User: How can a minibinder grip a surface where small alanines and greasy side chains lie among acidic residues? The target is a DUF2203 family protein from Chloroflexota.

Target: MMESDQFTLDEANALVPWLAETFRKLELVRQEYVTLQERISDLAKRSGSDDETAQLAASAELLARQIEEAVEDILDRGIIVRDVAIGLVDFPSQREGREVYLCWIGGEERIDFWHETNRGFSHRERL

Starting binder: RRRRRFRRFLRLFRRFLRRVKGRLSPSRKLAIYSARIYFLLYYDDDDDDYDRFFRAMRRIARR

Predicted structure:
């Protein structure tokens, strides 16, 4: 089986619904992280026990693993992650005989933009 | 080249944990994973923060 480092537009667009769901899940994890930070602050104020600290540590470990797994799933498909918080990714692709990046950001229903490999989101062009 | 920066960041953290596992108090573990969550959620490929992240991690593990 021949495998390419590059996506066609159709291949990349087929992944958009999955990317959208993955970043939606990561937003839920971010909300859980805010709750965790509140619990850490509360623990420090009341000088919580070693057992309470261990419980928070286990929660933090689980949360970190969830994020790592989500990111690894994206990376394993050959997608470049530029910025996790806003869901900014690039797909290596080909345009007019040269490598370019197809650009997607969280909230977009499909891939409509590209940019040169030495440019980024602010210089993307419509397909 | 830069397309693999995030994966390198993930690998370096796993290597770090293997070196320190079993030696971390609950409070050190909490601090390490809390910082890990932050740097993962706010990862920006144009930022060179992973060196700063690992310097912080090493400091926490030595406390």

Reply: It has to cover nonpolar patches while accommodating the charges beside them. Initially, the binder's first helix lies against target Val71 and Leu75, its second runs past Ala57, Ala60 and Ile67, and the following loop meets Arg82. All structures and binding effects here are computed predictions, not measurements.

User: What does L10N+S34V do?

Reply: It is predicted to stabilize the complex and becomes the reference. In the first helix, Asn10 hydrogen-bonds to target Glu68 and Glu72, which leucine only grazed. In the second, Val34 settles against target Tyr33 and adds a backbone hydrogen bond. Either mutation could be responsible.

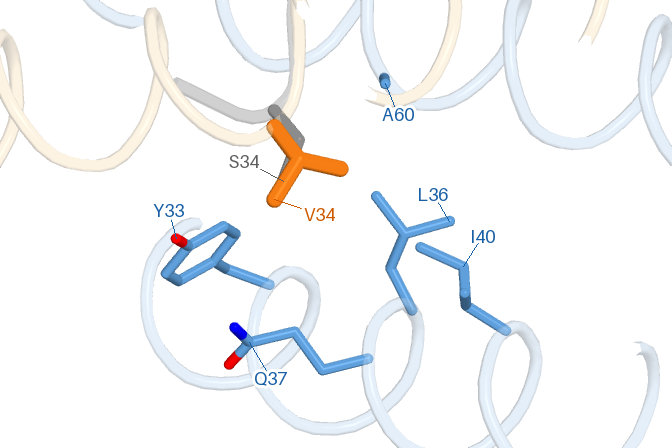
S34V near target Tyr33, Ile40 and Ala60, with the old side chain gray, the new one orange and target residues blue. Here and below, any dashes link polar atoms that lie close in one sampled model; the discussion ignores those that don't recur across predictions.

User: And N10L+Y38R+Y43A?

Reply: This variant ranks lower. Leu10 cannot hydrogen-bond to the glutamates, and Ala43, ending the second helix, loses tyrosine's contact with target Val84. Both losses plausibly matter, while Arg38 stays as peripheral as the tyrosine it replaces.

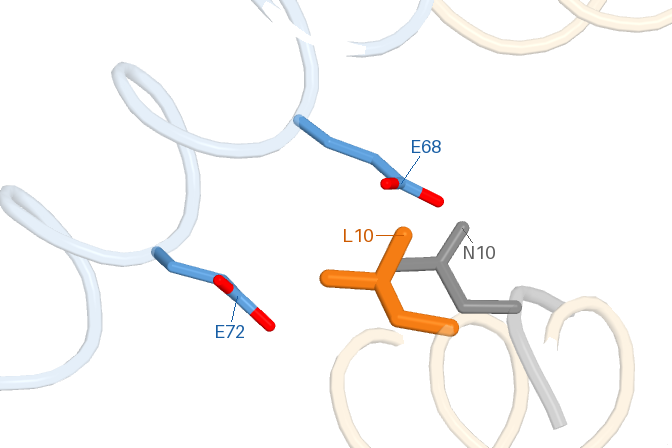
N10L beside target Glu68 and Glu72.

User: What about N10R+Y33F?

Reply: The modelled interaction gets weaker. Arg10 trades asparagine's hydrogen bonds for a salt bridge to target Glu72. Binder Phe33, in the second helix, covers target Ala60 and Glu61 as tyrosine did. These contacts leave the decline unexplained.

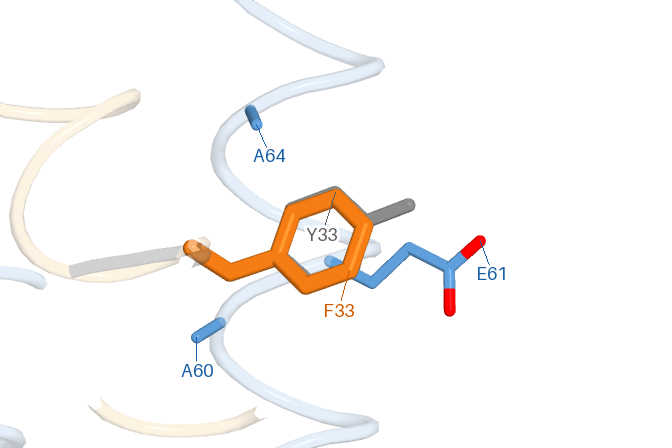
Y33F with target Ala60, Glu61 and Ala64.

User: How does F6Y+P26V fare?

Reply: It is inferior by the score. Tyr6 keeps target Val71 and Leu75 but loses Glu72, and nearby binder Asn10 lets go of Glu68. Val26, early in the second helix, adds contact with target Asp50. The extra hydroxyl may disturb the first helix's seating.

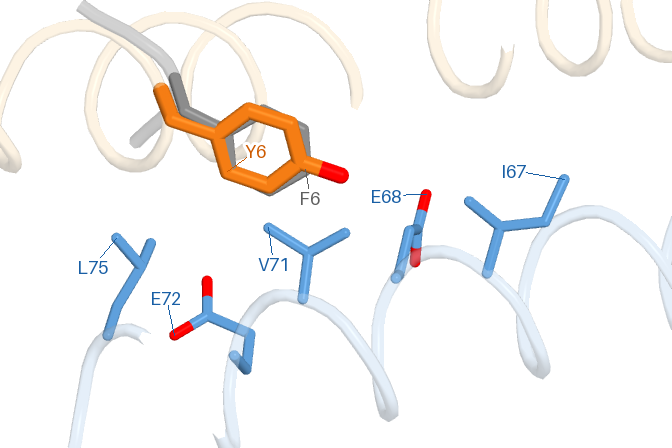
F6Y among target Val71, Glu72 and Leu75.

User: And F6M+N10R+P26N?

Reply: By the model, it is less likely to bind. Met6 retains only target Leu75, suggesting that a flexible chain fills this patch less well than a ring. Arg10 pairs with target Glu72 and Asn26 hydrogen-bonds to Asp50, apparently without compensating.

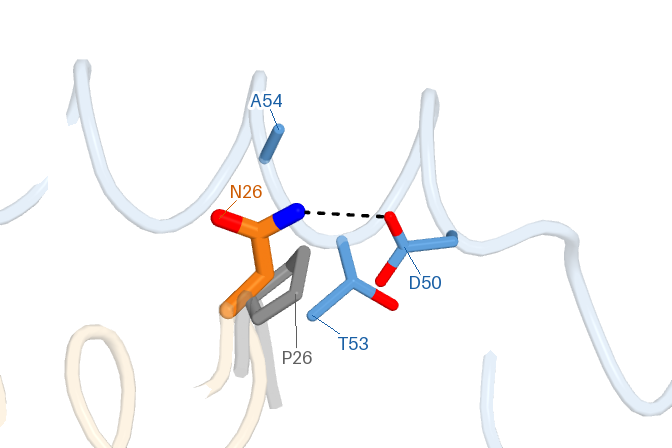
P26N near target Asp50, Thr53 and Ala54.

User: What happens with R7I+L40R?

Reply: It ranks far lower. Ile7 gives up arginine's salt bridges to target Glu72 and Asp76. Late in the second helix, Arg40 loses leucine's contact with target Ala64 and brings a charge against Ile67. Both swaps look chemically mismatched.

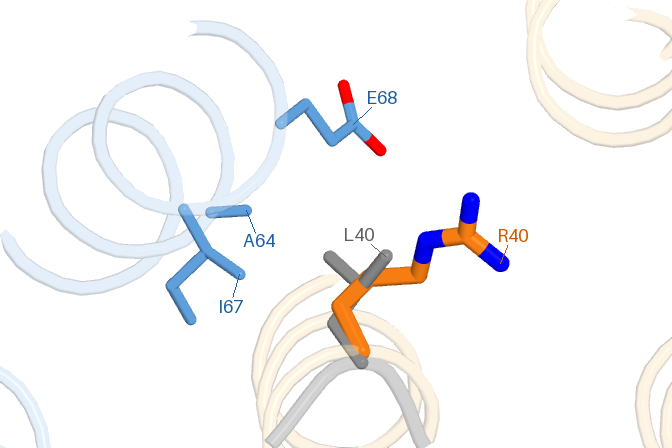
L40R with target Ala64, Ile67 and Glu68.

User: What about R2P+Y38D+D44L?

Reply: The modelled interaction gets stronger, making this the reference. In the loop, Leu44 replaces an aspartate that sat near target Asp83 and reaches Val71, plausibly exchanging repulsion for hydrophobic contact. Asp38 hydrogen-bonds to target Tyr33, which the old tyrosine only brushed. Pro2, near the binder's tip, merely skims target Leu75 and Ile80.

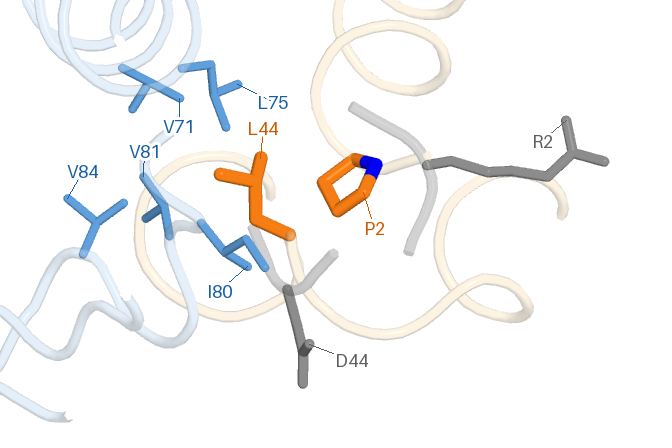
D44L and R2P, with the old binder laid onto the new pose, near target Val71, Leu75 and Ile80.

User: And R3N+S27R+Y33R?

Reply: It is predicted to destabilize the complex. In the first helix, Asn3 reduces a salt bridge with target Asp76 to a hydrogen bond. Binder Arg33 pairs with target Glu61 but uncovers Ala60, perhaps better served by a flat ring. Arg27, like serine, hardly engages.

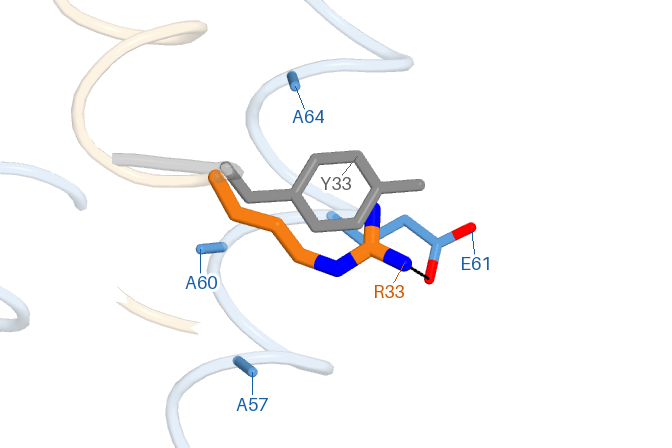
Y33R with target Ala57, Ala60 and Glu61.

User: What does P2M+I37F+L40I do?

Reply: It ranks about level, so the reference stays. Met2 reaches target Leu75, Ile80 and Val81. In the second helix, Phe37 exchanges target Ala60 and Ala64 for Val29, Leu63 and Ile67, while Ile40 shifts from Ala64 toward Glu68. Gains and losses may cancel.

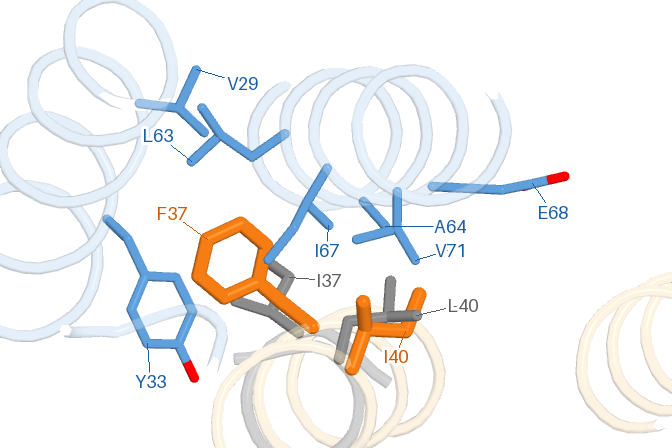
I37F and L40I near target Val29, Leu63 and Ile67.

User: How about P26I+K29R+V34I+D45W?

Reply: The variant is inferior by the score. Arg29 loses lysine's contacts with target Ala57 and Glu61. In the loop, Trp45 abandons the salt bridge to target Arg82 for Val71, Val81 and Val84. Ile26 trades target Asp50 for Ala57, and Ile34 adds Ile40. The added hydrophobic contact seems not to repay the losses.

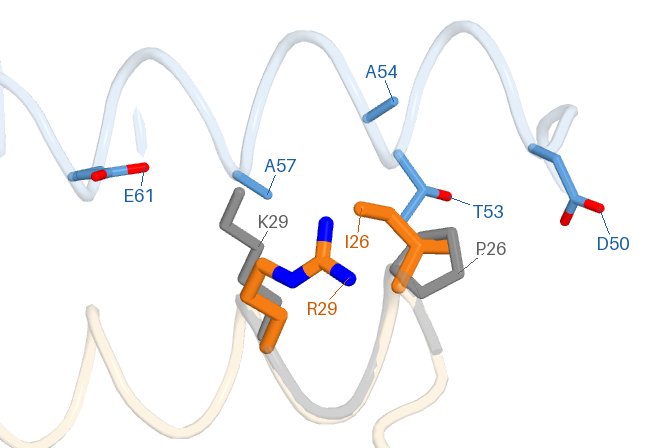
P26I and K29R near target Thr53, Ala57 and Glu61.

User: And R3K+I37F+L40F+D45H?

Reply: It is much less likely to bind, by the model. Lys3 and His45 lose the salt bridges to target Asp76 and Arg82, though histidine hydrogen-bonds to the latter's backbone. Phe37 and Phe40 both meet target Ile67, while binder Val34, Asp38 and Leu41 lose contacts with target Tyr33. The neighboring rings may crowd the helix.

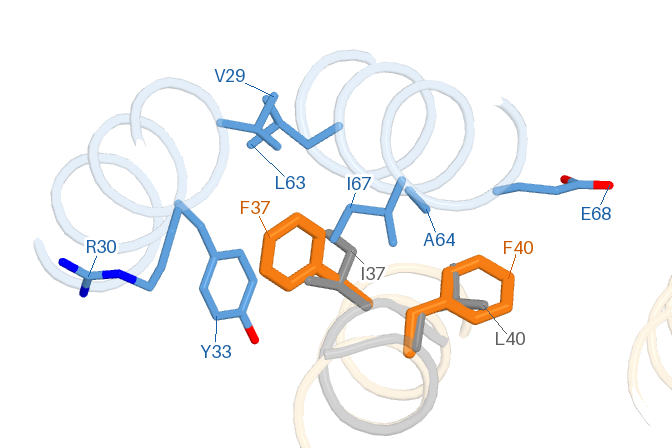
I37F and L40F around target Tyr33, Ala64 and Ile67.

User: What about V34P+D45E?

Reply: It ranks lower. Pro34 keeps target Tyr33 and adds Ala60, and Glu45 preserves the Arg82 salt bridge. However, binder Leu41 loses its backbone hydrogen bond to target Ala85. Proline may strain the helix, or the longer acid may shift the loop.

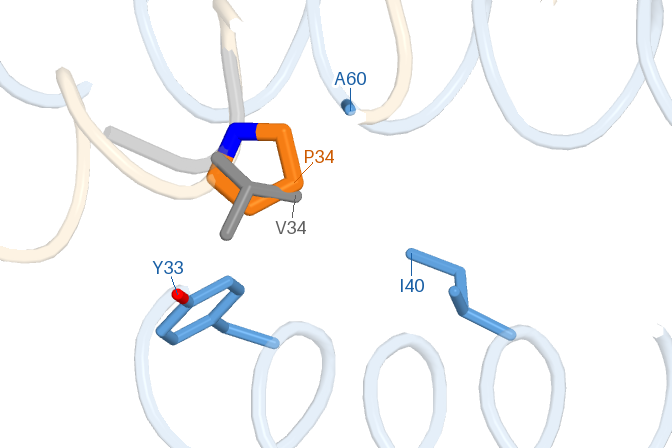
V34P beside target Tyr33, Ile40 and Ala60.

User: And P2K+K29R+R36D+Y42W?

Reply: The modelled interaction weakens. Lys2 sits near the like-charged target Arg82, and Arg29 again misses Glu61. Midway along the second helix, Asp36 loses arginine's salt bridge to target Glu68 and most contact with Ala64. Trp42 meets target Ala85 as tyrosine did. Poor charge matching is a plausible cause.

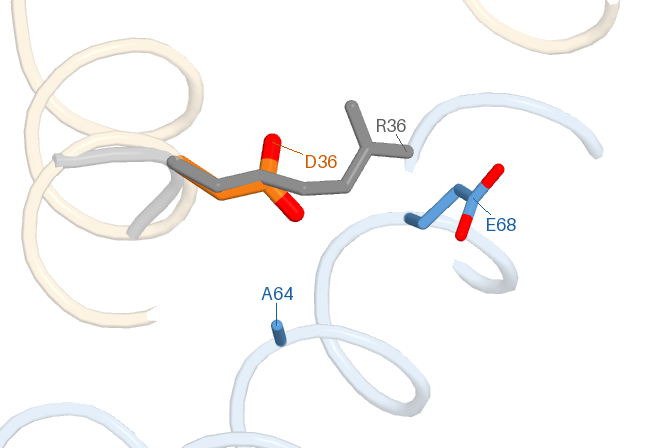
R36D with target Ala64 and Glu68.

User: What happens with K29P+L30K?

Reply: It ranks far lower, and the model finds no reliable bound arrangement. In the reference, Leu30 nestles among target Ile40, Thr53, Leu56 and Ala57. Lysine would put a charge there, and proline at 29 could distort the helix, though neither explanation can be checked.

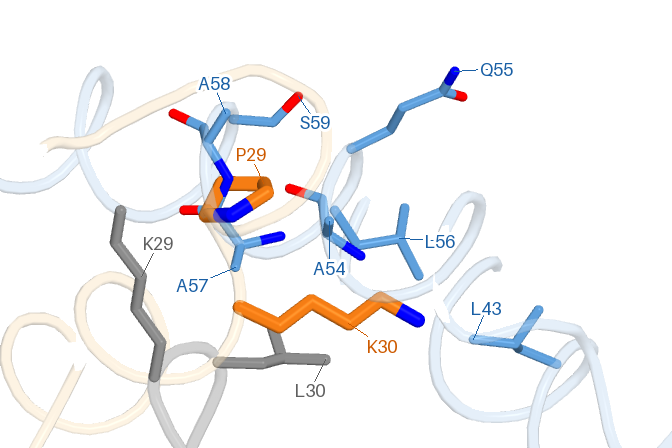
L30K and K29P, with the variant laid onto the earlier pose, near target Ala54, Leu56 and Ala57.

User: How does F6Y+L40W+D45W fare?

Reply: It is predicted to destabilize the complex greatly. Tyr6 loses target Glu68, Trp40 shifts from Ala64 to Glu68, and Trp45 again leaves Arg82 for the valines. Binder Leu41 also loses its hydrogen bond to target Ala85. The combined bulk may prevent a close fit.

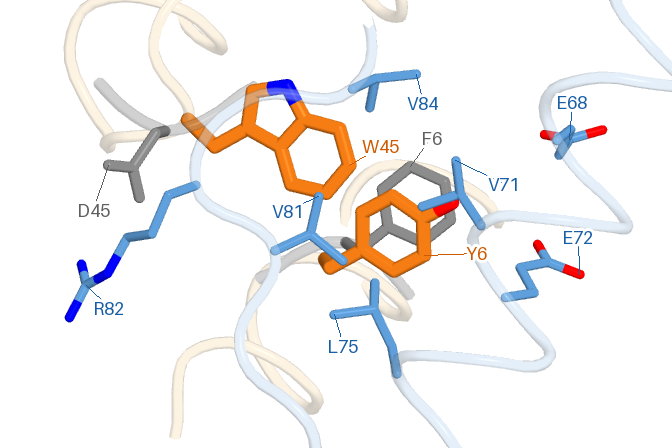
F6Y and D45W near target Val71, Leu75 and Arg82.

User: And R1S+N10R+R36L+D49G?

Reply: It is superior by the score and becomes the reference. Arg10 forms salt bridges with target Glu68 and Glu72, where Asn10 had kept only Glu68 contact. Leu36 stays against target Ala64 but gives up arginine's pairing with Glu68. Positions 1 and 49, the latter in the third helix, have no steady target contact before or after. The earlier Arg10 variants ranked lower, so context seems important: removing Arg36 may free Glu68 for Arg10.

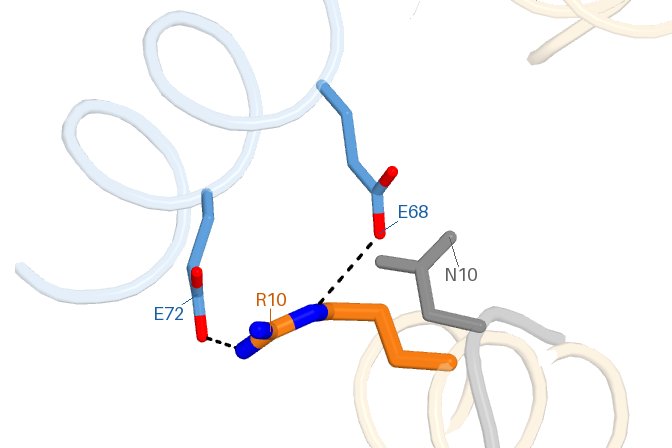
N10R beside target Glu68 and Glu72.

User: What about R3L+K29S+D38E+D45N?

Reply: The modelled interaction is about unchanged, and the reference stays. Leu3, Ser29 and Asn45 drop the salt bridges to target Asp76, Glu61 and Arg82. Meanwhile, Glu38 hydrogen-bonds to target Gln37 as well as Tyr33, and binder Arg7 regains Glu72. Those gains may offset the losses, or the lost pairs may contribute little.

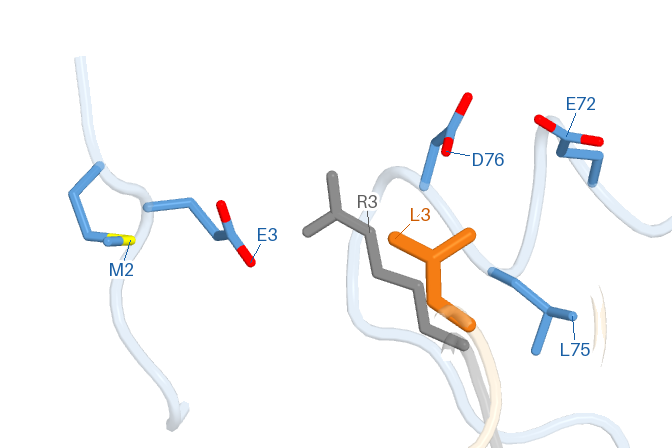
R3L near target Glu72, Leu75 and Asp76.

User: Which design is best overall?

Reply: The one combining R1S+R2P+L10R+S34V+R36L+Y38D+D44L+D49G. It ranks far higher than the start, with a confidently predicted interface.

Final binder: SPRRRFRRFRRLFRRFLRRVKGRLSPSRKLAIYVALIDFLLYYLDDDDGYDRFFRAMRRIARR

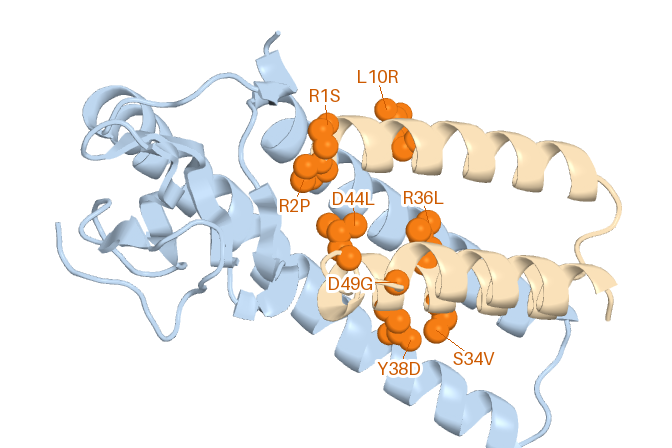
The final complex, target pale blue and binder pale orange, with side chains that differ from the start as orange spheres.

User: So what does this target want?

Reply: The predictions favor a hydrophobic strip with polar partners alongside, though mutations came in groups, so individual roles are inferred. Binder Phe6 covers target Val71 and Leu75, Leu30 fits by Ile40 and Leu56, and Tyr33 lies over Ala60. Aliphatic side chains at binder positions 36, 37, 40 and 41 follow target Ala64 and Ile67, and Leu44 reaches Val71 and Val81.

Binder Arg7 suits target Asp76, and Arg10, paired with Leu36, suits Glu68 and Glu72. Val34 and an acid at 38 engage target Tyr33. The salt bridges from binder positions 3, 29 and 45 appear replaceable.

The predictions disfavor variants with tyrosine or methionine at 6, arginine or aromatic rings at 40, tryptophan at 45, proline at 29 or 34, lysine at 30, or aspartate at 36. More contact alone does not ensure a higher rank.